Interviewer: How does a nanobody grip a site that mixes acidic side chains with exposed hydrophobic ones, mostly on loops? The target is a DUF1877 family protein from Corynebacterium.

Target sequence: MGIRYYAYPLHPDHYEAAAKDPRPFLSDDPLGDAWGLVPNGDGTSTMGGKAVPPMLYLDKCWPHLQRLTTTPLGGHSPAHALFAGEPTMLDGGVGWEGFSKALSPAEMKVIAEDLKDATLFDDRDAFEPTVIEDMPSELHYAQHYLEKAKDFAQEMSDKGLGAVYLIA

Starting nanobody, numbered sequentially along the chain: EVQLVESGGGLVQAGGSLRLSCAASGSISSIYESRWYRQAPGKQRELVASIRKKTIIEYVDSVKGRFTISRDNAENTLYLQMNSLKPEDTAVYYCWDRLKTPSGEIYWGQGTQVTVSS

Predicted starting complex, target first:
């Protein structure tokens, strides 16, 4: 199991509470949301058996988007705020504690504007291997999720919403 | 085929100013990011300034407040305004553009000499 990224819309009325503690505003089953998992009653689950709720799912792509939003001198573009953070690795390296954070509606507007022109390039050394069995171009994998991030940020901006995200 | 050509270098007394220009030749896609680098004798080439979009601008600490990077997209020209020049700014200055294409091709200029006398 790898470390994945999940984000959800956050109503502005909840921002102050979520800024203090984002965890109550996250789903109990983010992976189940992202994959549309429905239990079959026999110990198996059907993938795609329910509609995916409003969310952003980046799979394991989030480090690529962190790098995309980091400048040559180590600063960050505004969109970095949507991808910032990393889980805390537990002793022995066998587990981790997730990272979560809330973003205000104002932050989401700035993030959406910054993401409009974000572009990934085919830099062979810029990508790490994925769990994709066929090993398609890492660029294609990262581009897919960059477009999802653009769409989500634009939607939050258009609706005056914040976001809460989890890296876990 | 794109070529970048720098101009505006030369000899200037300490405290003076120069404006470097970098013009792209040929048909060119939109620029994603532009940079100025410099290389002093016996030193490695170092980043001086970068501009991505109109709002993401960075400078190395040694030039911050003295140098200004800008781009005129209508003229397809990158600029570096250099004020309050110091002898340690002496170097060959290079422009660098990255295209907004899937391949993200990078082009370098040939360089222009800046010499700052005491």
């Amino acid at each position: 199991m790898g470390i994945r990224y999940y984000a959800y819309p956050l109503h502005p009325d909840h921002y102050e509470a979520a800024a203090k503690d984002p965890r109550p505003f996250l789903s109990d089953d983010p992976l189940g949301d992202a994959w549309g998992l429905v239990p079959n009653g026999d110990g198996t689950s059907t993938m795609g058996g329910k509609a995916v709720p409003p969310m952003l799912y980046l799979d394991k792509c989030w480090p690529h988007l962190q790098r995309l939003t980091t400048t040559p001198l180590g600063g960050h573009s505004p969109a970095h705020a949507l991808f910032a953070g990393e889980p805390t690795m537990l002793d022995g390296g066998v587990g981790w504690e997730g990272f979560s954070k809330a973003l205000s509606p104002a932050e989401m507007k700035v993030i959406a504007e910054d993401l409009k022109d974000a572009t990934l390039f085919d830099d062979r050394d810029a990508f790490e291997p994925t769990v994709i069995e066929d090993m398609p171009s890492e660029l294609h994998y990262a581009q897919h999720y960059l477009e999802k991030a653009k769409d989500f940020a634009q939607e939050m901006s258009d609706k005056g919403l914040g976001a809460v995200y989890l890296i876990a | 085929e794109v070529q970048l050509v720098e101009s505006g270098g030369g000899l200037v007394q300490a405290g003076g100013s120069l404006r470097l220009s970098c013009a792209a030749s040929g048909s060119i896609s939109s620029i994603y990011e532009s940079r100025w680098y410099r290389q002093a004798p016996g030193k490695q080439r170092e980043l001086v300034a970068s501009i991505r979009k109109k709002t993401i601008i960075e400078y190395v600490d040694s030039v911050k407040g003295r140098f200004t990077i800008s781009r005129d997209n209508a003229e397809n020209t990158l600029y570096l305004q250099m004020n309050s020049l110091k002898p340690e700014d002496t170097a060959v200055y290079y422009c660098w553009d990255r295209l907004k294409t899937p391949s993200g091709e990078i082009y370098w200029g040939q360089g222009t000499q800046v010499t700052v006398s005491s």

Designer: It has to cover the greasy groups while giving buried polar groups partners in place of water. All structures and outcomes here are computed, with nothing measured at the bench.

Interviewer: The first mutant carries E58G and P102Y. In CDR2, E58 hydrogen-bonds to target T71 and the L73 backbone; in CDR3, P102 pairs its backbone with that of target D122.

Designer: Predicted binding is greatly reduced, and no reliable pose emerges. Glycine cannot replace the glutamate's bonds, a plausible cause, though the tyrosine may contribute.

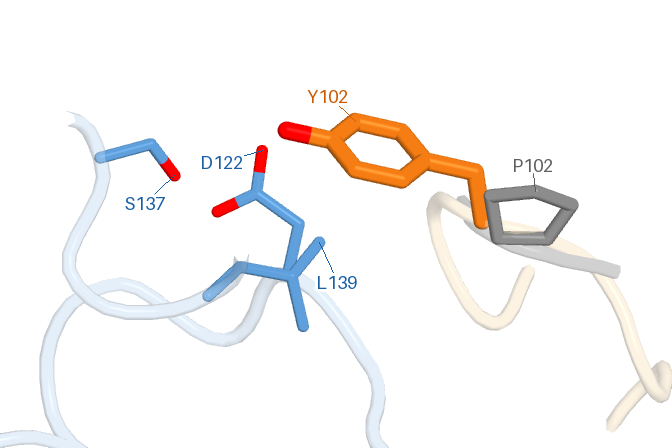
P102Y overlaid on the earlier pose, with the old side chain gray, the new orange, and target D122, S137 and L139 blue. Each close-up shows one of several predicted models, with close polar atoms joined by dashes; the text follows the consensus of the predictions, so the two can differ.

Interviewer: What about R52W, E58R and R98Q? Besides changing E58, these alter R52, which grazes target L68 and P72, and R98, which lies against target F121 and salt-bridges D123.

Designer: Computed binding goes far down. The placement is uncertain, but reversing one charge and removing two probably disturbs both CDR2 and CDR3.

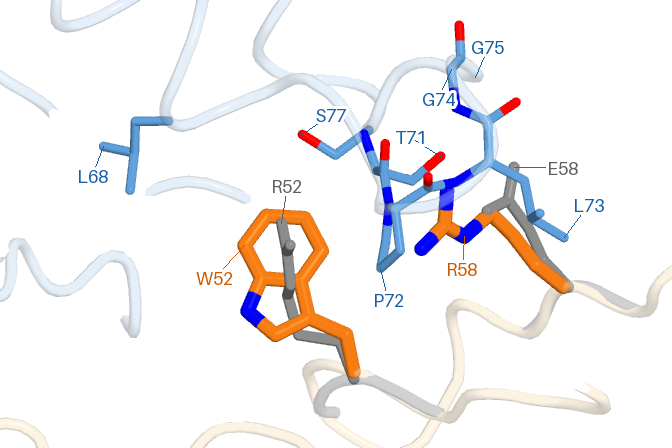
E58R and R52W overlaid on the earlier pose, near target L68, T71 and L73.

Interviewer: Next come S50R, I56L and G104N. S50 brushes target P72, I56 rests on S77 and P78, and G104 skims F121.

Designer: Predicted affinity falls steeply, leaving no dependable contacts to read. Arginine may be too large for the space beside target P72.

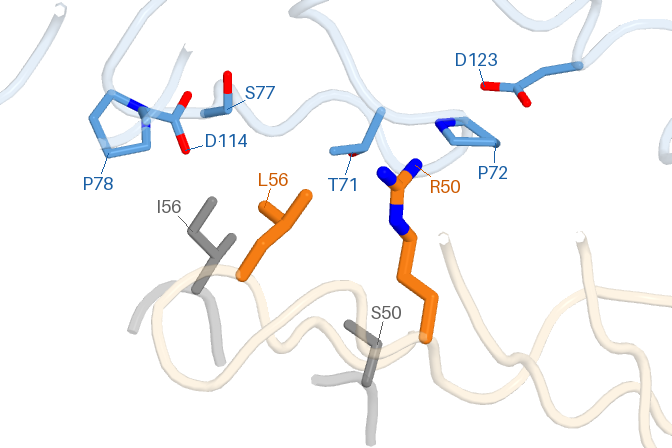
I56L and S50R with target P72, S77 and P78.

Interviewer: And Y59L, R98H and T101K? R98 pairs with target D123, while Y59 and T101 lightly touch L73 and F121, respectively.

Designer: The set is predicted to be very damaging. Histidine is shorter than arginine and mostly neutral, so I suspect the salt bridge is lost.

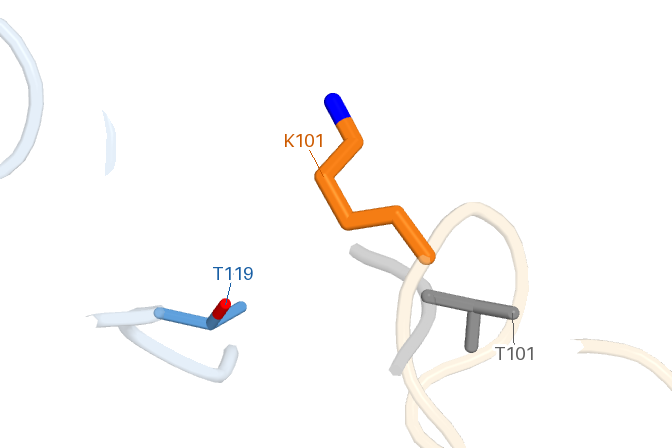
T101K overlaid on the earlier pose, beside target T119.

Interviewer: Suppose R98G is paired with E33N, at a CDR1 residue that just reaches target P72?

Designer: Computed binding drops sharply, with no settled pose. Glycine offers neither a charge for target D123 nor a side chain to cover F121, making it the likelier cause.

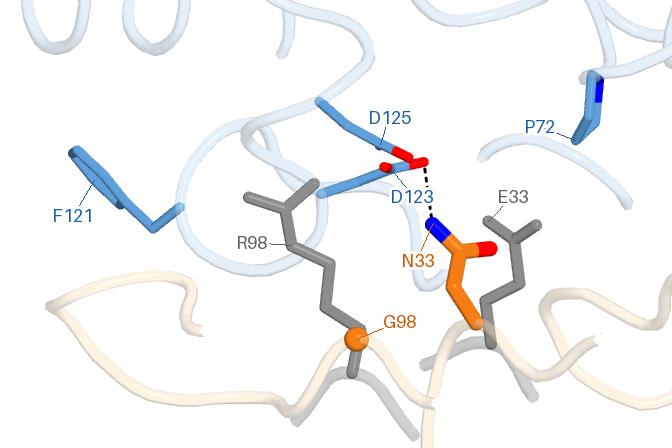
E33N and R98G with target P72, F121 and D123.

Interviewer: Y32, in CDR1, lies against target T119 and F121. How does Y32G fare with G104F, also beside F121?

Designer: Predicted binding is much reduced. Losing the tyrosine ring probably uncovers that patch, and a ring added in CDR3 does not appear to compensate.

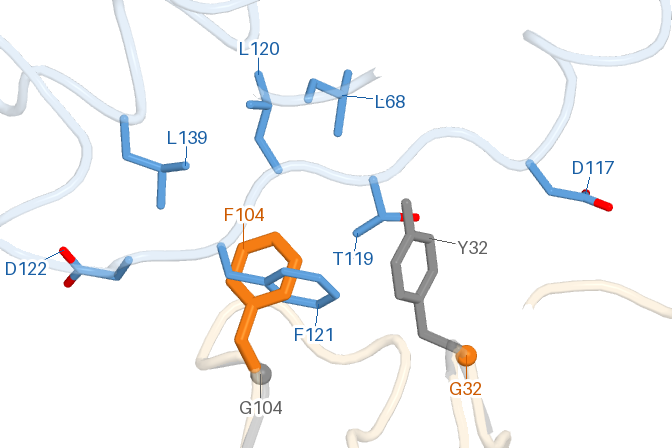
G104F and Y32G overlaid on the earlier pose, near target T119 and F121.

Interviewer: Take I56N, Y59W and T101L. I56 covers target S77 and P78; the others graze L73 and F121.

Designer: Modelled affinity falls a long way. Polar asparagine may suit the proline surface poorly, although no trustworthy structure confirms that.

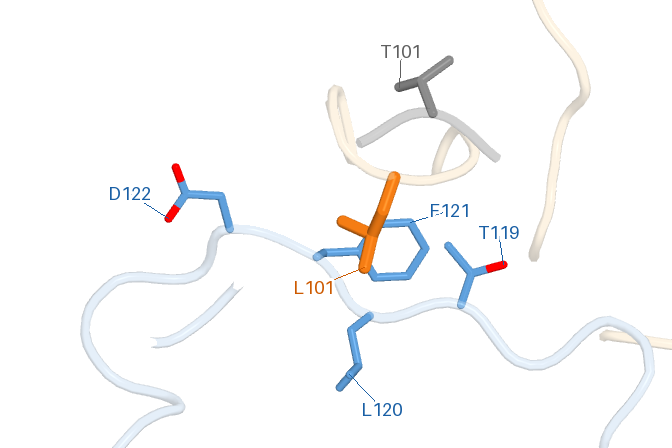
T101L overlaid on the earlier pose, near target T119 and F121.

Interviewer: What if only the light CDR3 contacts with target F121 change, through T101K and G104F?

Designer: That is predicted to be severely damaging too. Such faint contacts don't explain it; perhaps the loop needs glycine's small size or backbone freedom.

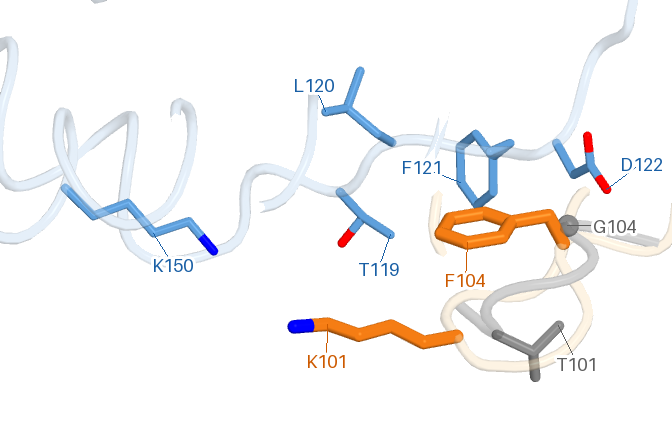
G104F and T101K overlaid on the earlier pose, near target F121 and D122.

Interviewer: Consider K53R, S103M and G104V. K53, in CDR2, salt-bridges target D114, bonds to its backbone and leans on D117. The other two skim F121.

Designer: Computed binding goes down heavily, without a credible pose. Arginine keeps the charge, so its different shape, or strain in CDR3, may be responsible.

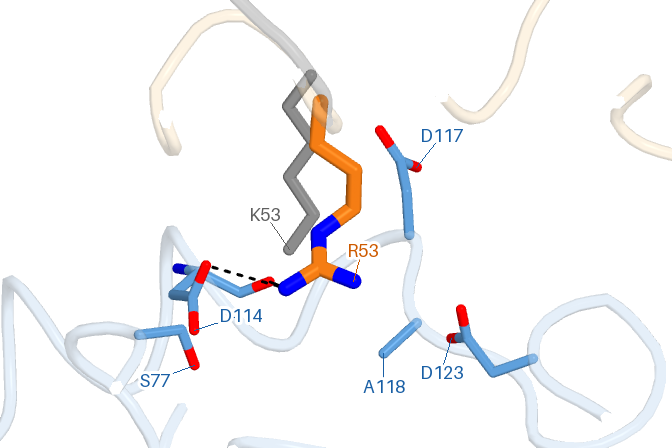
K53R with target D114 and D117.

Interviewer: Then Y32M, Y59F and G104F? Y32 sits on target T119 and F121, with Y59 at the edge of L73 and G104 at the edge of F121.

Designer: Predicted affinity again falls greatly. Methionine may be a poor substitute for a flat ring, but the replaced glycine confounds that reading.

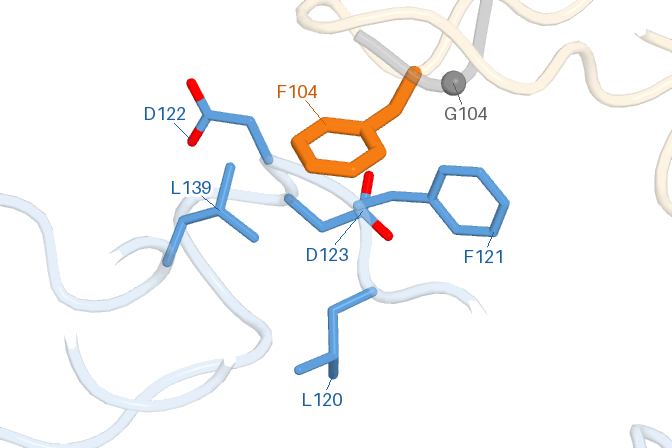
G104F overlaid on the earlier pose, near target L120, F121 and D122.

Interviewer: How about I56L, K100P and P102D? I56 meets target S77 and P78, K100 brushes D117 and T119, and P102 bonds to the D122 backbone.

Designer: Predicted binding is strongly reduced. The new proline could distort CDR3, and the aspartate could be repelled by target D122, though the structure is too uncertain to tell.

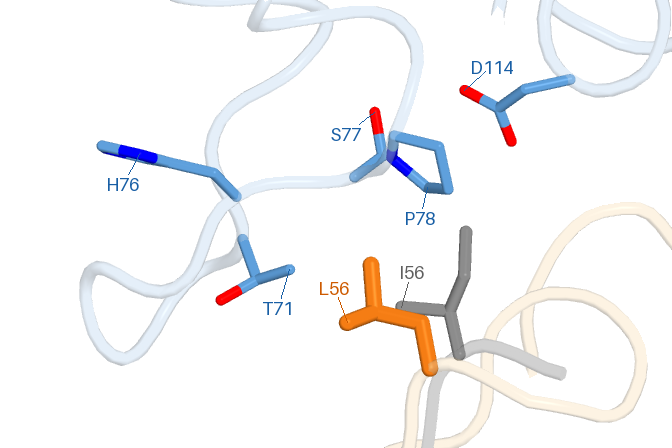
I56L with target S77 and P78.

Interviewer: S50A and P102G change the light touch on target P72 and that same backbone bond to D122. What happens?

Designer: They are predicted to be tolerated, with essentially no change, so the starting design remains the incumbent. A50 still grazes target P72, while G102 has no steady contact. The backbone bond therefore looks dispensable.

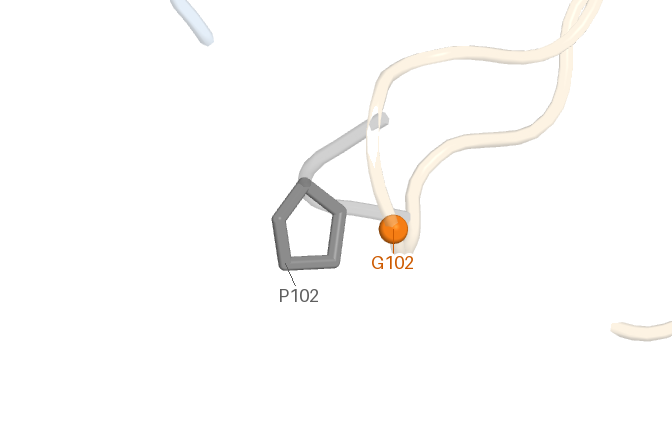
P102G, with the old binder overlaid on the new pose and no target residue close enough to draw.

Interviewer: What of Y32S, Y59N and G104R? Y32 covers target T119 and F121, and the others lightly meet L73 and F121.

Designer: Computed binding goes far down, and the pose is unresolved. Serine probably cannot cover the surface that the ring does, but any of these edits could contribute.

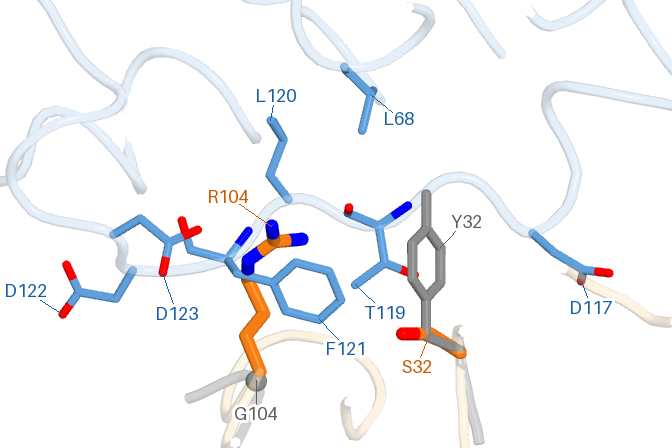
G104R and Y32S overlaid on the earlier pose, near target T119, F121 and D123.

Interviewer: And E58S with G104Y? E58 bonds to target T71 and the L73 backbone; G104 skims F121.

Designer: A large fall in predicted affinity follows. Serine may be too short to hold the target loop, or tyrosine too bulky for CDR3.

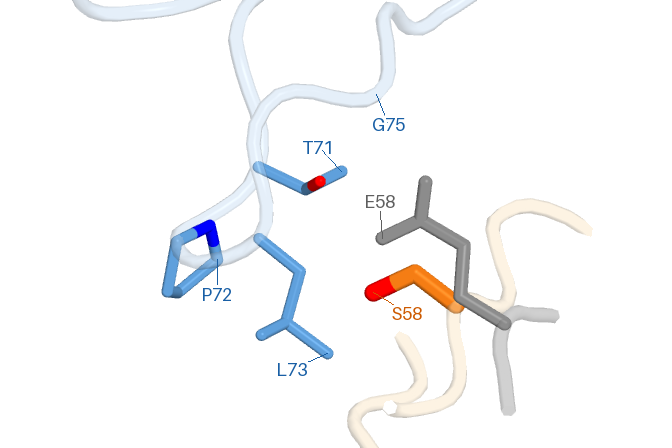
E58S with target T71, L73 and G75.

Interviewer: Next are E58D, K100Q and S103K. E58 holds that same loop, K100 brushes target D117 and T119, and S103 grazes F121.

Designer: Predicted binding is improved, and this mutant becomes the incumbent. D58 keeps the bond to target T71, rests on L73 and bonds to the G75 backbone. Q100 hydrogen-bonds to target T119 and the D117 backbone, K103 only skims F121, and S50 settles against P72. The shorter carboxylate and the new amide may both help, but neither is isolated.

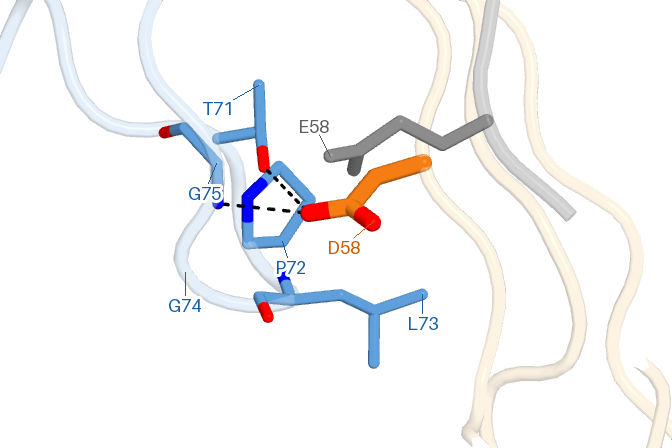
E58D with target T71, L73 and G75.

Interviewer: On that background, what do I56V and Y59F do? I56 lies on target S77 and P78, and Y59 just reaches L73.

Designer: Computed binding goes up, so both carry forward. V56 rests on target S77, F59 still grazes L73, and binder K53 loses its bonds to target D114. These contacts don't explain the gain.

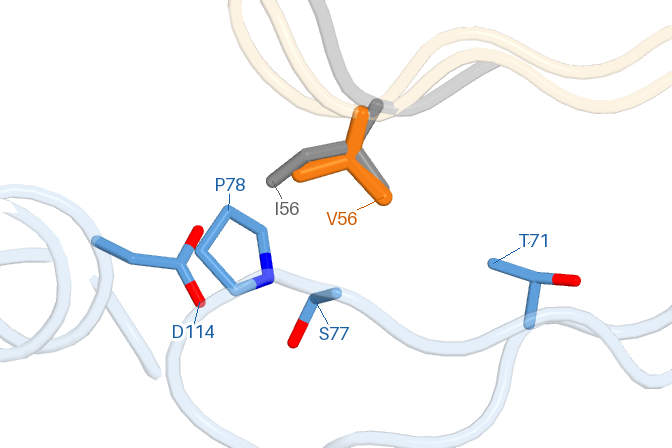
I56V with target S77, P78 and D114.

Interviewer: How do Y32N and R35V fare in CDR1? Y32 covers target T119 and F121; R35 leans on P72 and, in this incumbent, salt-bridges target E128.

Designer: They are predicted to be highly damaging, and the incumbent stays. No reliable pose emerges, perhaps because the smaller side chains loosen two contact patches at once.

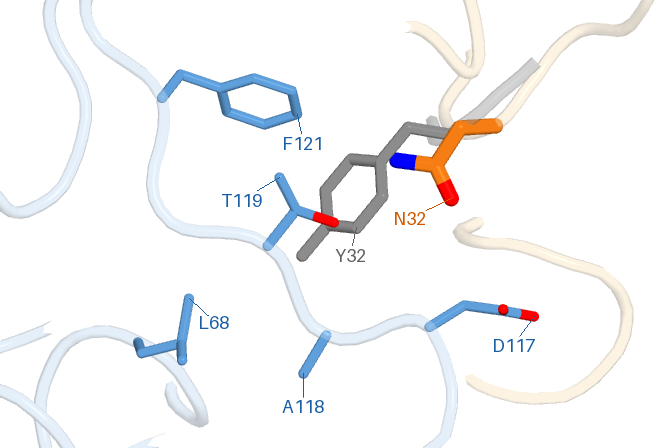
Y32N overlaid on the earlier pose, near target T119 and F121.

Interviewer: And K54P with K103D? K54, in CDR2, has no stable target contact, while K103 brushes target F121 and D122.

Designer: Predicted affinity rises, and both are kept. P54 has no steady contact and D103 only grazes target F121, but binder R52 gains a salt bridge to target D114. Proline might shape CDR2 to favor that pairing, though the edits cannot be separated.

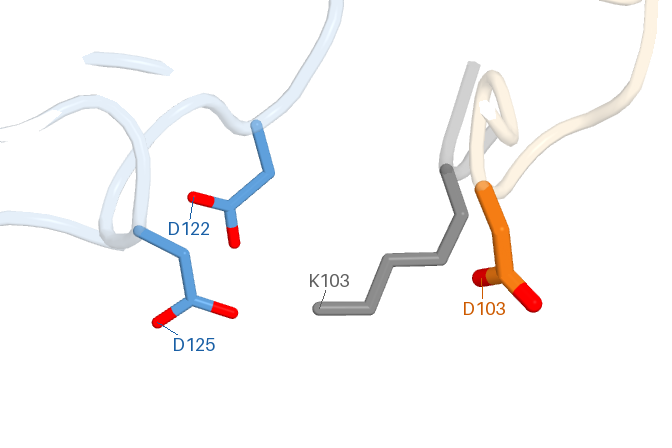
K103D with target D122 and D125.

Interviewer: Which design is best overall?

Designer: This last incumbent, carrying K54P, I56V, E58D, Y59F, K100Q and S103D relative to the start. Its predicted binding is greatly improved, with a confidently modelled interface in which R52 and K53 both salt-bridge target D114 and D117.

Final sequence: EVQLVESGGGLVQAGGSLRLSCAASGSISSIYESRWYRQAPGKQRELVASIRKPTVIDFVDSVKGRFTISRDNAENTLYLQMNSLKPEDTAVYYCWDRLQTPDGEIYWGQGTQVTVSS

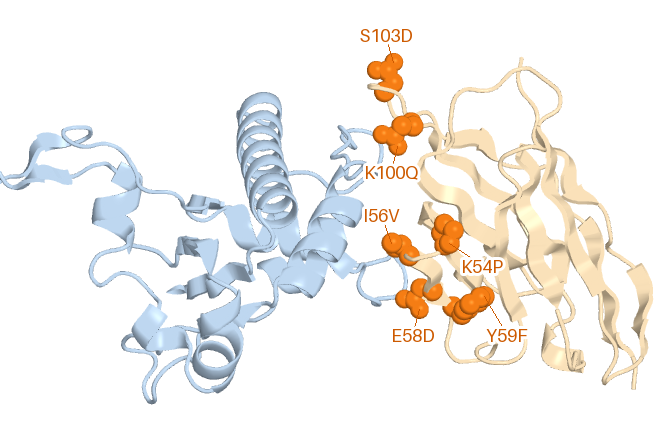
The whole final complex, with the target pale blue, the binder pale orange and side chains that differ from the start as orange spheres.

Interviewer: So what does this target want from a binder?

Designer: Along the target's T71 to S77 loop, the predictions favor a short carboxylate at binder position 58, small residues at 50 and a compact valine at 56, with R35 and framework L47 covering target P72 and L47 also meeting L73. They favor positive side chains at 52 and 53 for target D114 and D117. Around target F121, they favor the Y32 ring, R98 reaching D123, and an amide at 100 bonding to T119.

They disfavor removing the binder's acid at 58, ring at 32 or arginine at 98, and enlarging G104. Every mutant combines edits, so each of these preferences is an inference from the pattern.